# A nanobody on the helical face of a bacterial hydroxylase

The starting design was a 125-residue nanobody, placed with its CDR2 loop against a bacterial PKHD-type hydroxylase (possibly just one domain of the enzyme).

Target: MKAWWQLFSEAFTPAECQGLIDYALTHPVQQGSIGHGGANKVNPNIRRSKVRWLGRQDAKLFPFYARIADMAERANNHAFGFDLRQFRELQFTEYDAGDEGHYGWHEDNAWKAGLEVERKMSMVIQLSDPADYEGGRLELQNDPLGPEQFTRRGDVLFFPAFNRHRVTPVTRGRRYSLVTWFTGPAFR

Starting nanobody: QVQLVESGGGSVQAGGSLRLSCAASGSTLSTYVMGWFRQAPGKEREGVAALYSKLDVAYYADSVKGRFTVSLDNAKNTVYLQMNSLKPEDTALYYCAATRDVRKLGLDASSYDYWGQGTQVTVSA

Predicted starting complex, target first:
């Protein structure tokens, strides 16, 4: 493994980001949960966010899925070398200052014993214009992001699912991001 | 320019299976968005499945979901359509298509630049 993360700067235009935000906001909202493998719980002390799920078979999203897959393979081939097979639906996330939106330190890989397939790589897309909010910073435990890294609208970040990370509290405005996970055979 | 040749068509009874192949020459398919389309007599051509092989990004028409699977064999430069639990309404001329523009992934025939000649699938009751 050559790096702890890979950044594609401004891979999506402001118009593409806004179009996705507008589309995602028409979808059902739920509170962001913690936990892996569907045993989800809402704990606002650990996570305070709103989520909307964007489906794998949504034809309006196919160009996004294709571009995400292309970047994911480039990042993986360059830095991680994981055996990746597929990725899940897209999670649209909202962190709002009105309820101090945040997500505490966690990792994305599953802990369920005997899994034949697990999350291996995570992706985050910065959808909001950074001027629209304060706080809401994604932080990585391994090889922390510098102050100018992953700061622009349309930036795409890939990192190993076991790189612990958090989103700091949003103190003004609202941050939107898009998240997904790439799965494959268990780590050997 | 890529050239596409379909094969594997034929006649089968309802409930049976067929595997269609689309062999490519002139270019490597792994850089393309691939599509399968079909046209029954007197009907418009309709999208069946689409694939961007990176991370198996695939889409299926509702009428074939759970029965058909699209895949790519990079070593043979060939895309496949595995058709299971076939029904008489699957009877059609099946086409393979390709485009280089990943933004055009989908089931819209007008989005695809390169086409094969087609292979006939006939499903009897």
């Amino acid at each position: 493994m050559k790096a702890w993360w890979q950044l594609f700067s401004e891979a999506f235009t402001p118009a593409e980001c806004q179009g996705l935000i507008d589309y995602a906001l028409t979808h059902p909202v739920q509170q962001g949960s913690i936990g892996h493998g569907g045993a989800n719980k809402v704990n606002p002390n650990i996570r305070r966010s709103k989520v909307r799920w964007l489906g794998r078979q949504d034809a309006k999203l196919f160009p996004f899925y294709a571009r995400i897959a292309d970047m994911a393979e480039r990042a993986n081939n360059h830095a991680f070398g994981f055996d990746l097979r597929q990725f899940r639906e897209l999670q649209f996330t909202e962190y709002d200052a009105g309820d101090e939106g945040h997500y505490g330190w966690h990792e994305d890989n599953a802990w369920k014993a005997g899994l034949e397939v697990e999350r291996k790589m995570s992706m985050v897309i910065q959808l909001s214009d950074p001027a629209d909010y304060e706080g809401g910073r994604l932080e990585l435990q391994n090889d922390p992001l510098g102050p100018e890294q992953f700061t622009r609208r349309g930036d795409v970040l890939f990192f190993p699912a076991f790189n612990r990370h958090r989103v700091t509290p949003v103190t003004r405005g609202r941050r939107y991001s898009l998240v997904t996970w790439f799965t494959g055979p268990a780590f050997r | 320019q890529v050239q596409l040749v379909e094969s594997g068509g034929g006649s089968v009874q309802a409930g049976g299976s067929l595997r269609l192949s689309c062999a490519a020459s002139g270019s490597t398919l792994s850089t393309y968005v691939m599509g399968w389309f079909r046209q029954a007599p007197g009907k418009e051509r309709e999208g069946v499945a689409a694939l961007y092989s990176k991370l198996d990004v695939a889409y299926y028409a509702d009428s074939v979901k759970g029965r058909f699977t699209v895949s790519l064999d990079n070593a043979k430069n060939t895309v496949y359509l595995q058709m299971n639990s076939l029904k008489p309404e699957d009877t059609a001329l099946y086409y393979c298509a390709a485009t280089r523009d990943v933004r055009k992934l989908g089931l819209d025939a007008s989005s695809y630049d390169y086409w094969g000649q087609g292979t006939q699938v006939t499903v009897s009751a």

Residues are numbered sequentially along each chain, not by an antibody scheme. All structures and outcomes here were computed, and none was measured in an experiment.

The nanobody's L55 lay against a hydrophobic patch made of target A69, L84, F87 and F182, with V57 alongside on target Y65 and F87. Its Y52 and K54 met a helical stretch of the target: Y52 rested on A66 and hydrogen-bonded to D70, while K54 formed a salt bridge with D70 and leaned on E73. Binder Y59 lay on target Q57 and F62, and framework residue K65 also touched that glutamine.

In each round, a script mutated the incumbent, the best design so far, and the variant was compared with it. Mutations always refer to the nanobody.

## The flanks of the site

In round 1, A58->T was predicted to improve binding. This CDR2 alanine had only grazed target R56 and Q57, whereas threonine hydrogen-bonded to Q57, including through its backbone. A small polar residue plausibly suited this polar loop. Elsewhere, binder Y59 gained a hydrogen bond to the backbone of target F62 and binder V102 settled on target A69, although binder R103 came near the like-charged target R74. The variant became the incumbent.

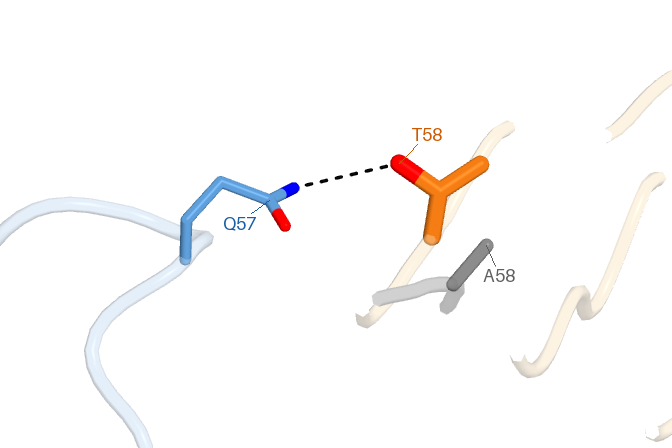
A58->T beside target Q57, with the old side chain in gray, the new one in orange and target residues in blue. Dashes in these pictures mark polar contacts in a single prediction; the text goes by what most predictions agree on, which may be fewer bonds.

Round 2 tried L55->R, which the calculation strongly disfavored. Leucine had packed against target A69, E73, L84 and F182 and shared a backbone hydrogen bond with F87. With arginine, no reliable pose emerged. A long, charged side chain was probably a poor match for this largely nonpolar patch.

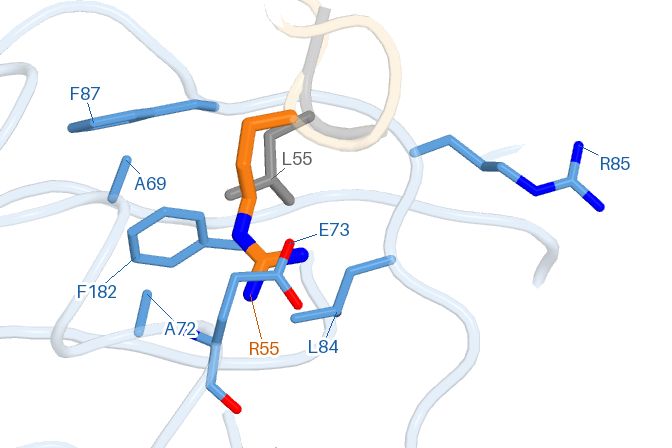
L55->R laid onto the earlier pose, among target A69, E73, L84, F87 and F182.

L105->I, in CDR3, was predicted to be deleterious in round 3. Isoleucine packed on target A66, which leucine had merely brushed. However, binder Y59 lost its hold on target Y65 and the F62 backbone, and binder K65 lost a hydrogen bond to the backbone of target Q57. The local gain seemed to be outweighed by these losses.

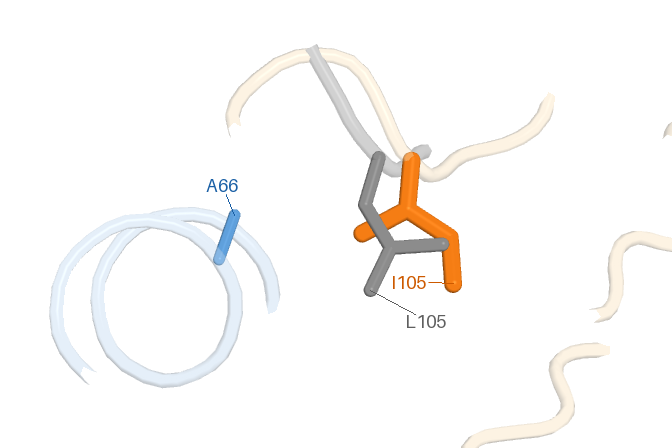
L105->I next to target A66.

## CDR2, the hydrophobic patch and its acidic edge

Round 4 combined L55->F + Y59->R and was predicted to impair binding severely. The pair altered both the leucine in the patch and a tyrosine that had packed on target F62 and Y65 and hydrogen-bonded to the backbone of F62 and A66. The model could not place the variant with confidence, and the cost could not be divided between the mutations.

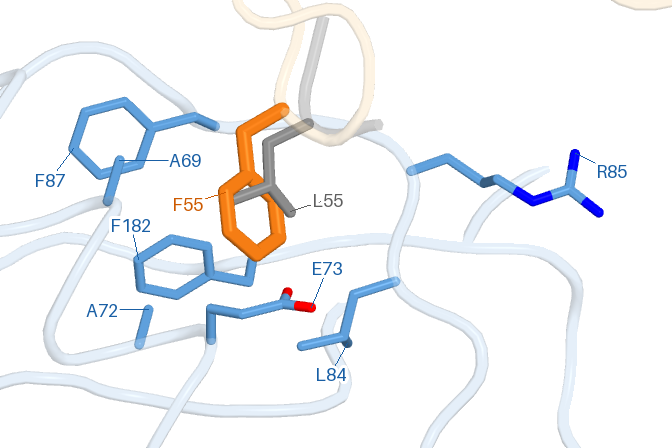
L55->F among target A69, E73, L84, F87 and F182.

The calculation came down heavily against K54->G in round 5. The CDR2 lysine had lain along target E73 and formed a salt bridge with it. Glycine offers neither charge nor a side chain and also loosens the backbone, any of which might explain why no dependable pose remained.

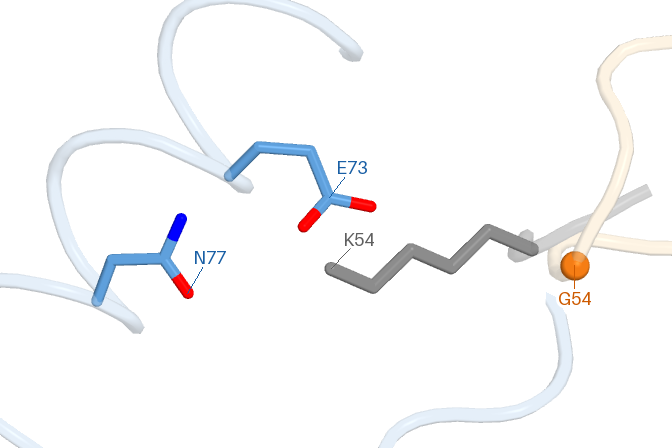
K54->G laid onto the earlier pose, near target E73 and N77.

In round 6, L55->V was predicted to be highly deleterious, leaving the pose uncertain. Valine is nonpolar like leucine, but is shorter and branches closer to the backbone. It may have been unable to reach across target A69, L84 and F182, which suggested that hydrophobicity alone was insufficient.

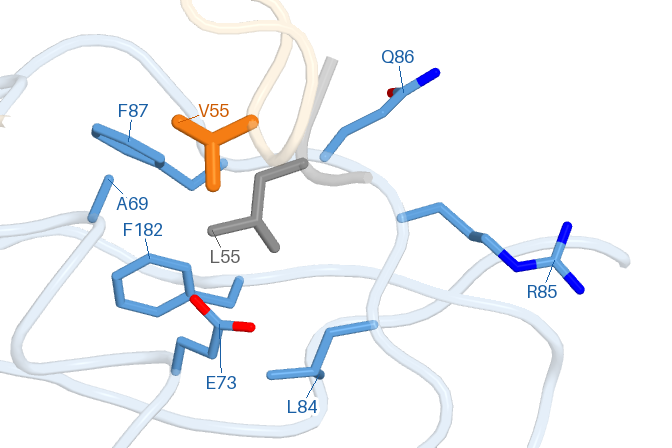
L55->V facing target A69, L84, F87 and F182.

V57->T, in round 7, was also strongly disfavored by the calculation. The CDR2 valine had rested on target F87, and the variant had no credible pose. Threonine has nearly the same shape but swaps a methyl for a hydroxyl, so the likely problem was polarity beside an aromatic ring.

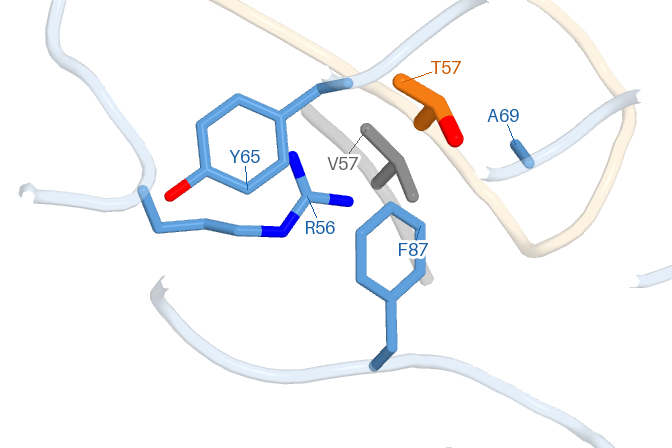
V57->T near target R56, Y65, A69 and F87.

Round 8 paired L55->S + V57->Y, with a large predicted loss of binding. A small polar residue replaced the leucine in the patch, and a bulky ring replaced the valine on target F87. No convincing complex resulted, and either mutation could have been responsible.

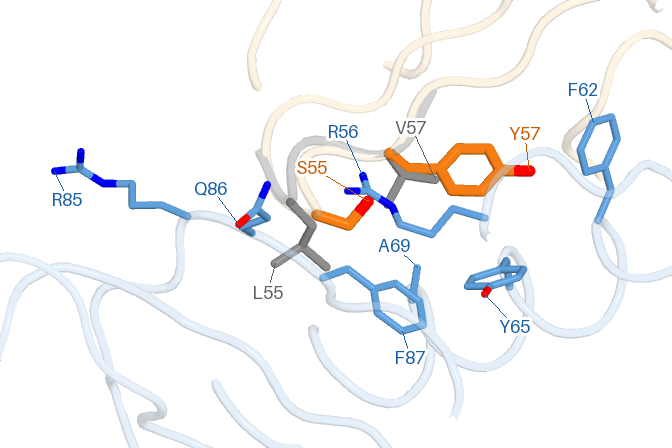
L55->S + V57->Y laid onto the earlier pose, near target F62, Y65, A69 and F87.

Round 9 brought V57->I, which was favored by the calculation. Isoleucine packed on target F87 as valine had, keeping the contact nonpolar while adding a carbon. Binder Y52 lost a hydrogen bond to target E73, and binder Y59 came off target Y65, so the contacts did not readily explain the gain. I57 joined T58 in the incumbent.

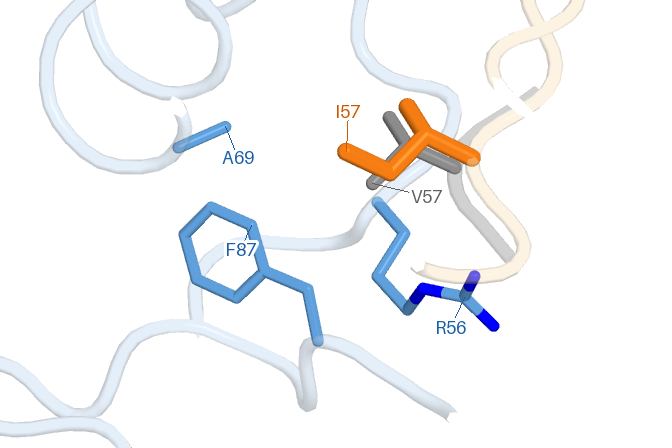
V57->I beside target R56, A69 and F87.

## CDR3 and the charged side of the helix

R103->L was predicted to impair binding in round 10. The CDR3 arginine had packed on target D70 while sitting close to the positive R74. Leucine removed that possible repulsion and packed on target R67 and D70, and binder Y52 regained its bond to E73. The contacts thus gave no clear reason, though a positive charge near D70 may have been useful.

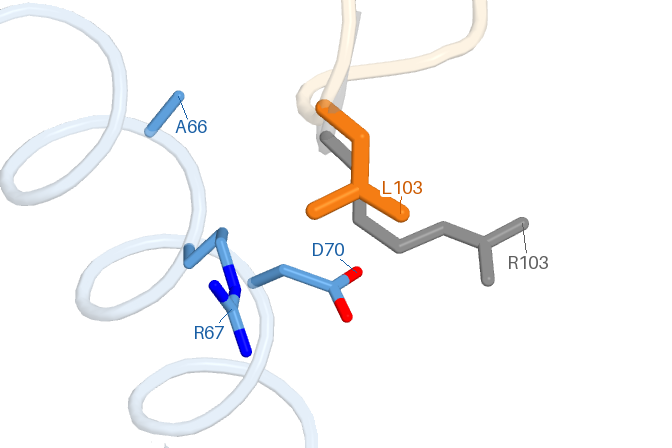
R103->L beside target A66, R67 and D70.

For round 11, Y52->R + R103->Y was predicted to be severely deleterious. By then, CDR2's Y52 only skimmed target E73, while R103 still lay on target D70. The variant could not be placed reliably, and this round alone could not say which mutation mattered.

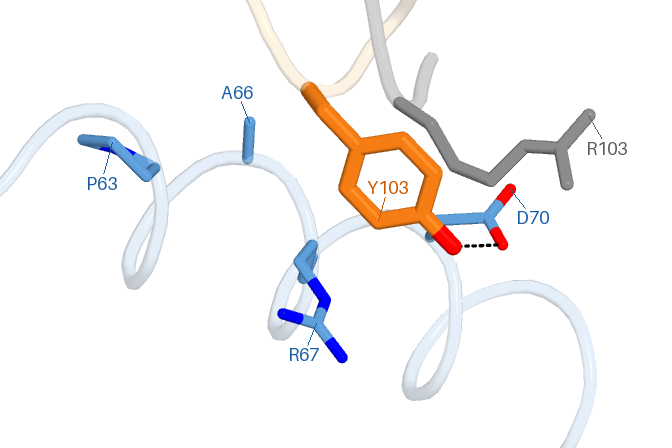
R103->Y near target P63, A66, R67 and D70.

Round 12 tested R103->Y by itself, and the calculation again disfavored it strongly, finding no trustworthy pose. This mutation was therefore enough to cause a large loss, leaving the effect of Y52->R unknown. Like leucine, tyrosine removed the positive charge near target D70, and its rigid ring may have been harder still to accommodate.

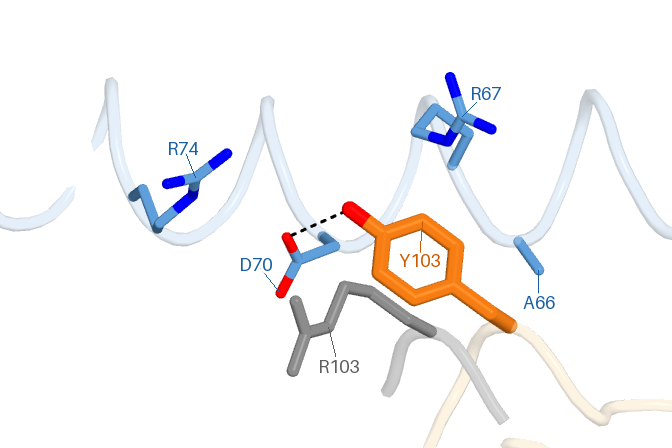
R103->Y alongside target A66, R67, D70 and R74.

## Both loops, from the patch to target F62

In round 13, L55->Y was predicted to impair binding sharply. The leucine's packing in the patch and backbone bond to target F87 gave way to an unresolved pose. With arginine, valine and tyrosine each disfavored alone, the patch appeared to select for leucine's size and shape as well as its nonpolar character.

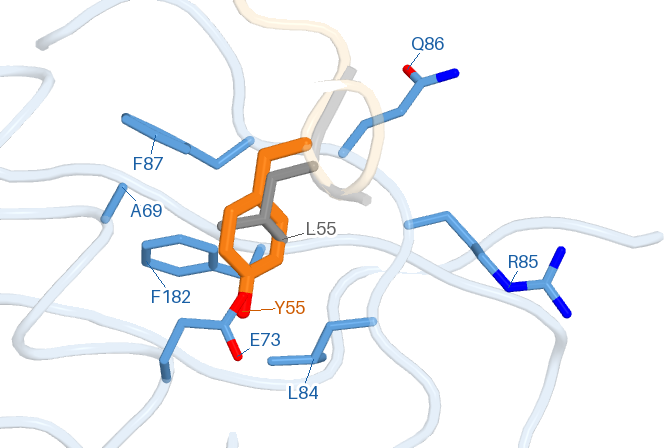
L55->Y among target A69, E73, L84, F87 and F182.

The calculation disfavored L105->T in round 14. Leucine had lightly touched target A66, and in a shifted pose threonine only grazed target A59, F62 and P63. Binder V33 and A50 gained packing on F62, and Y52 on A66. Against that, binder L55 lost its contact with target E73 and its backbone bond to F87, and binder D56 lost a hydrogen bond to target Q86. Threonine, like isoleucine, branches near the backbone, which may have suited this loop poorly.

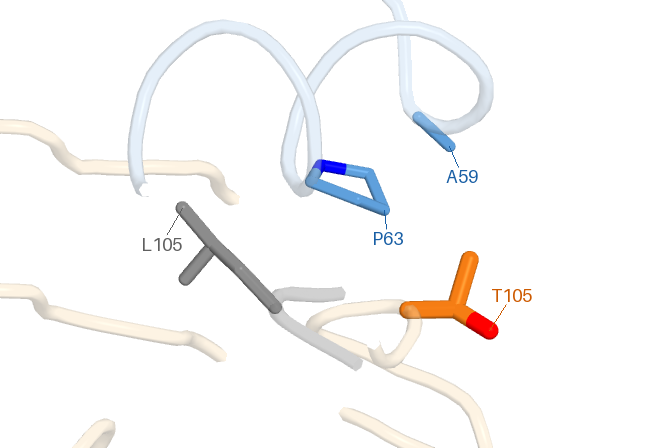
L105->T near target A59 and P63, with the old binder laid onto the new pose.

Round 15 introduced I57->V + D101->N, a pair predicted to be beneficial. The pose shifted, and valine packed on target F62 and Y65 in addition to F87. In CDR3, D101 had sat near the like-charged target D70, whereas neutral asparagine made no lasting contact. Binder V33 and A50 settled on target F62 and Y52 on A66, while L55 lost its backbone bond to F87 and D56 let go of target Q86.

Both mutations were carried forward. Similar contacts had appeared in round 14, so the shift alone was an unlikely explanation. Because the new incumbent differed from the round 1 design only by D101->N, relief of charge repulsion was a reasonable inference.

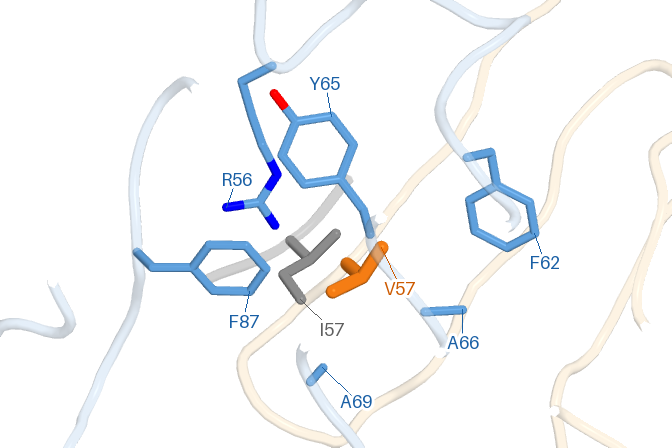
I57->V among target F62, Y65, A66, A69 and F87.

K54->I, in round 16, was predicted to be highly deleterious and gave no settled pose. Lysine had been forming salt bridges with both target D70 and E73. Isoleucine supplied the bulk that glycine had lacked but fared poorly too, pointing to the positive charge as the likely requirement.

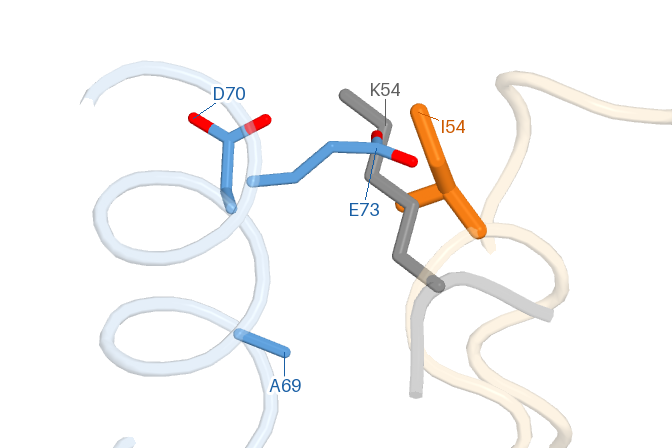
K54->I laid onto the earlier pose, near target A69, D70 and E73.

Round 17 made L105->D + Y112->F in CDR3, and the pair was predicted to impair binding. L105 had been packing on target F62 and P63, with Y112 just touching F62, but neither replacement kept a steady contact. Binder T58 and Y59 picked up contacts on the target's Q57 loop, while binder K65, V102 and L107 lost theirs with target Q57, A66 and A59, respectively. Aspartate would be an awkward partner for this nonpolar surface, but its effect was not isolated.

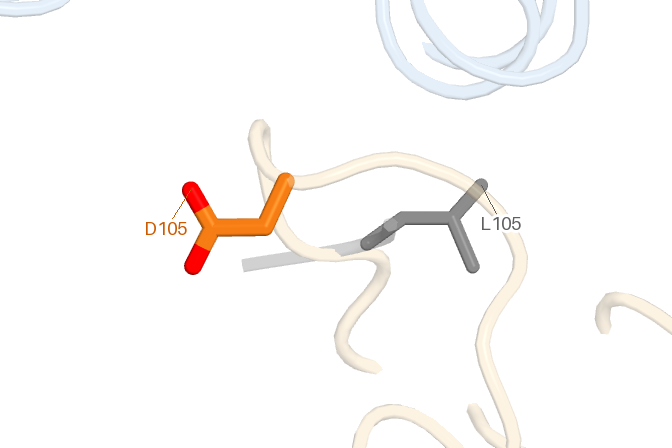
L105->D with the old binder laid onto the new pose and no target residue close enough to draw.

In round 18, R103->L was strongly disfavored by the calculation. The mutation that had been a plain setback in round 10 now left no confident placement. Arginine had only brushed target R67 in this incumbent, so direct contacts did not account for the loss. An effect on loop shape or overall charge was possible.

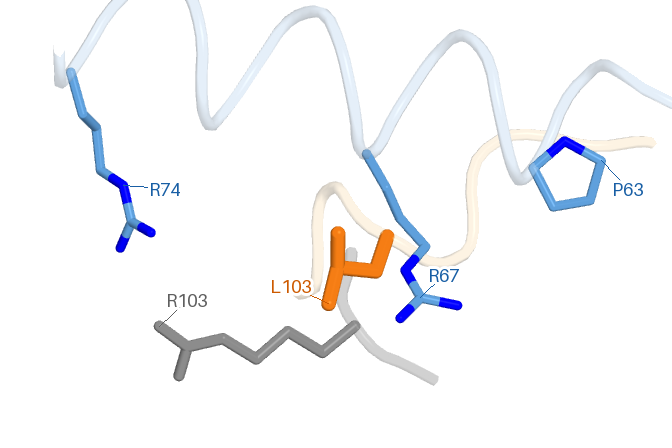
R103->L laid onto the earlier pose, near target P63, R67 and R74.

## What this surface asks of a binder

The best design came from round 15 and differed from the start by A58->T + D101->N. It was predicted to bind far better than the starting nanobody, and its interface was modelled with confidence.

Final nanobody: QVQLVESGGGSVQAGGSLRLSCAASGSTLSTYVMGWFRQAPGKEREGVAALYSKLDVTYYADSVKGRFTVSLDNAKNTVYLQMNSLKPEDTALYYCAATRNVRKLGLDASSYDYWGQGTQVTVSA

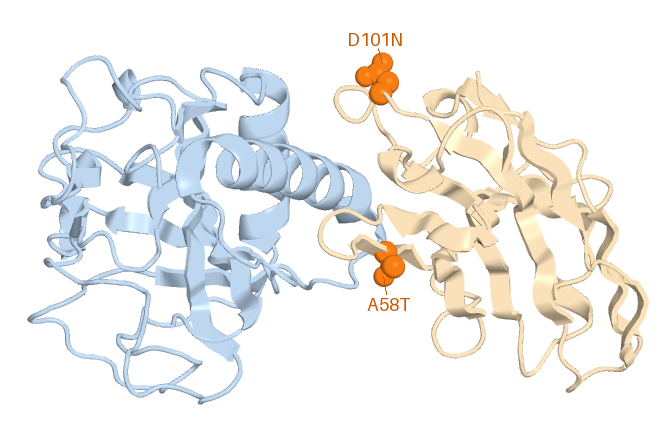
The final complex, with the target in pale blue, the nanobody in pale orange and side chains that differ from the start as orange spheres.

The predictions favored a nonpolar core, with leucine at binder position 55 against target A69, L84, F87 and F182, and valine or isoleucine at 57 on target F87. Target F62 formed a second hub, surrounded by binder V33, A50, V57, Y59, L105 and L107. Of these, L105 was preferred over every replacement tried.

Around that core, the calculation favored lysine at binder position 54 facing target D70 and E73, threonine at 58 near the target's Q57 loop, and neutral asparagine over aspartate at 101. Binder Y52 also hydrogen-bonded to target D70, though it was never mutated alone. Arginine was preferred at 103, for reasons that remained unclear.

The changes to avoid, according to these predictions, were resizing or charging binder L55, putting a polar group at 57, removing the positive charge at 54 or 103, and bringing an acidic side chain near target D70.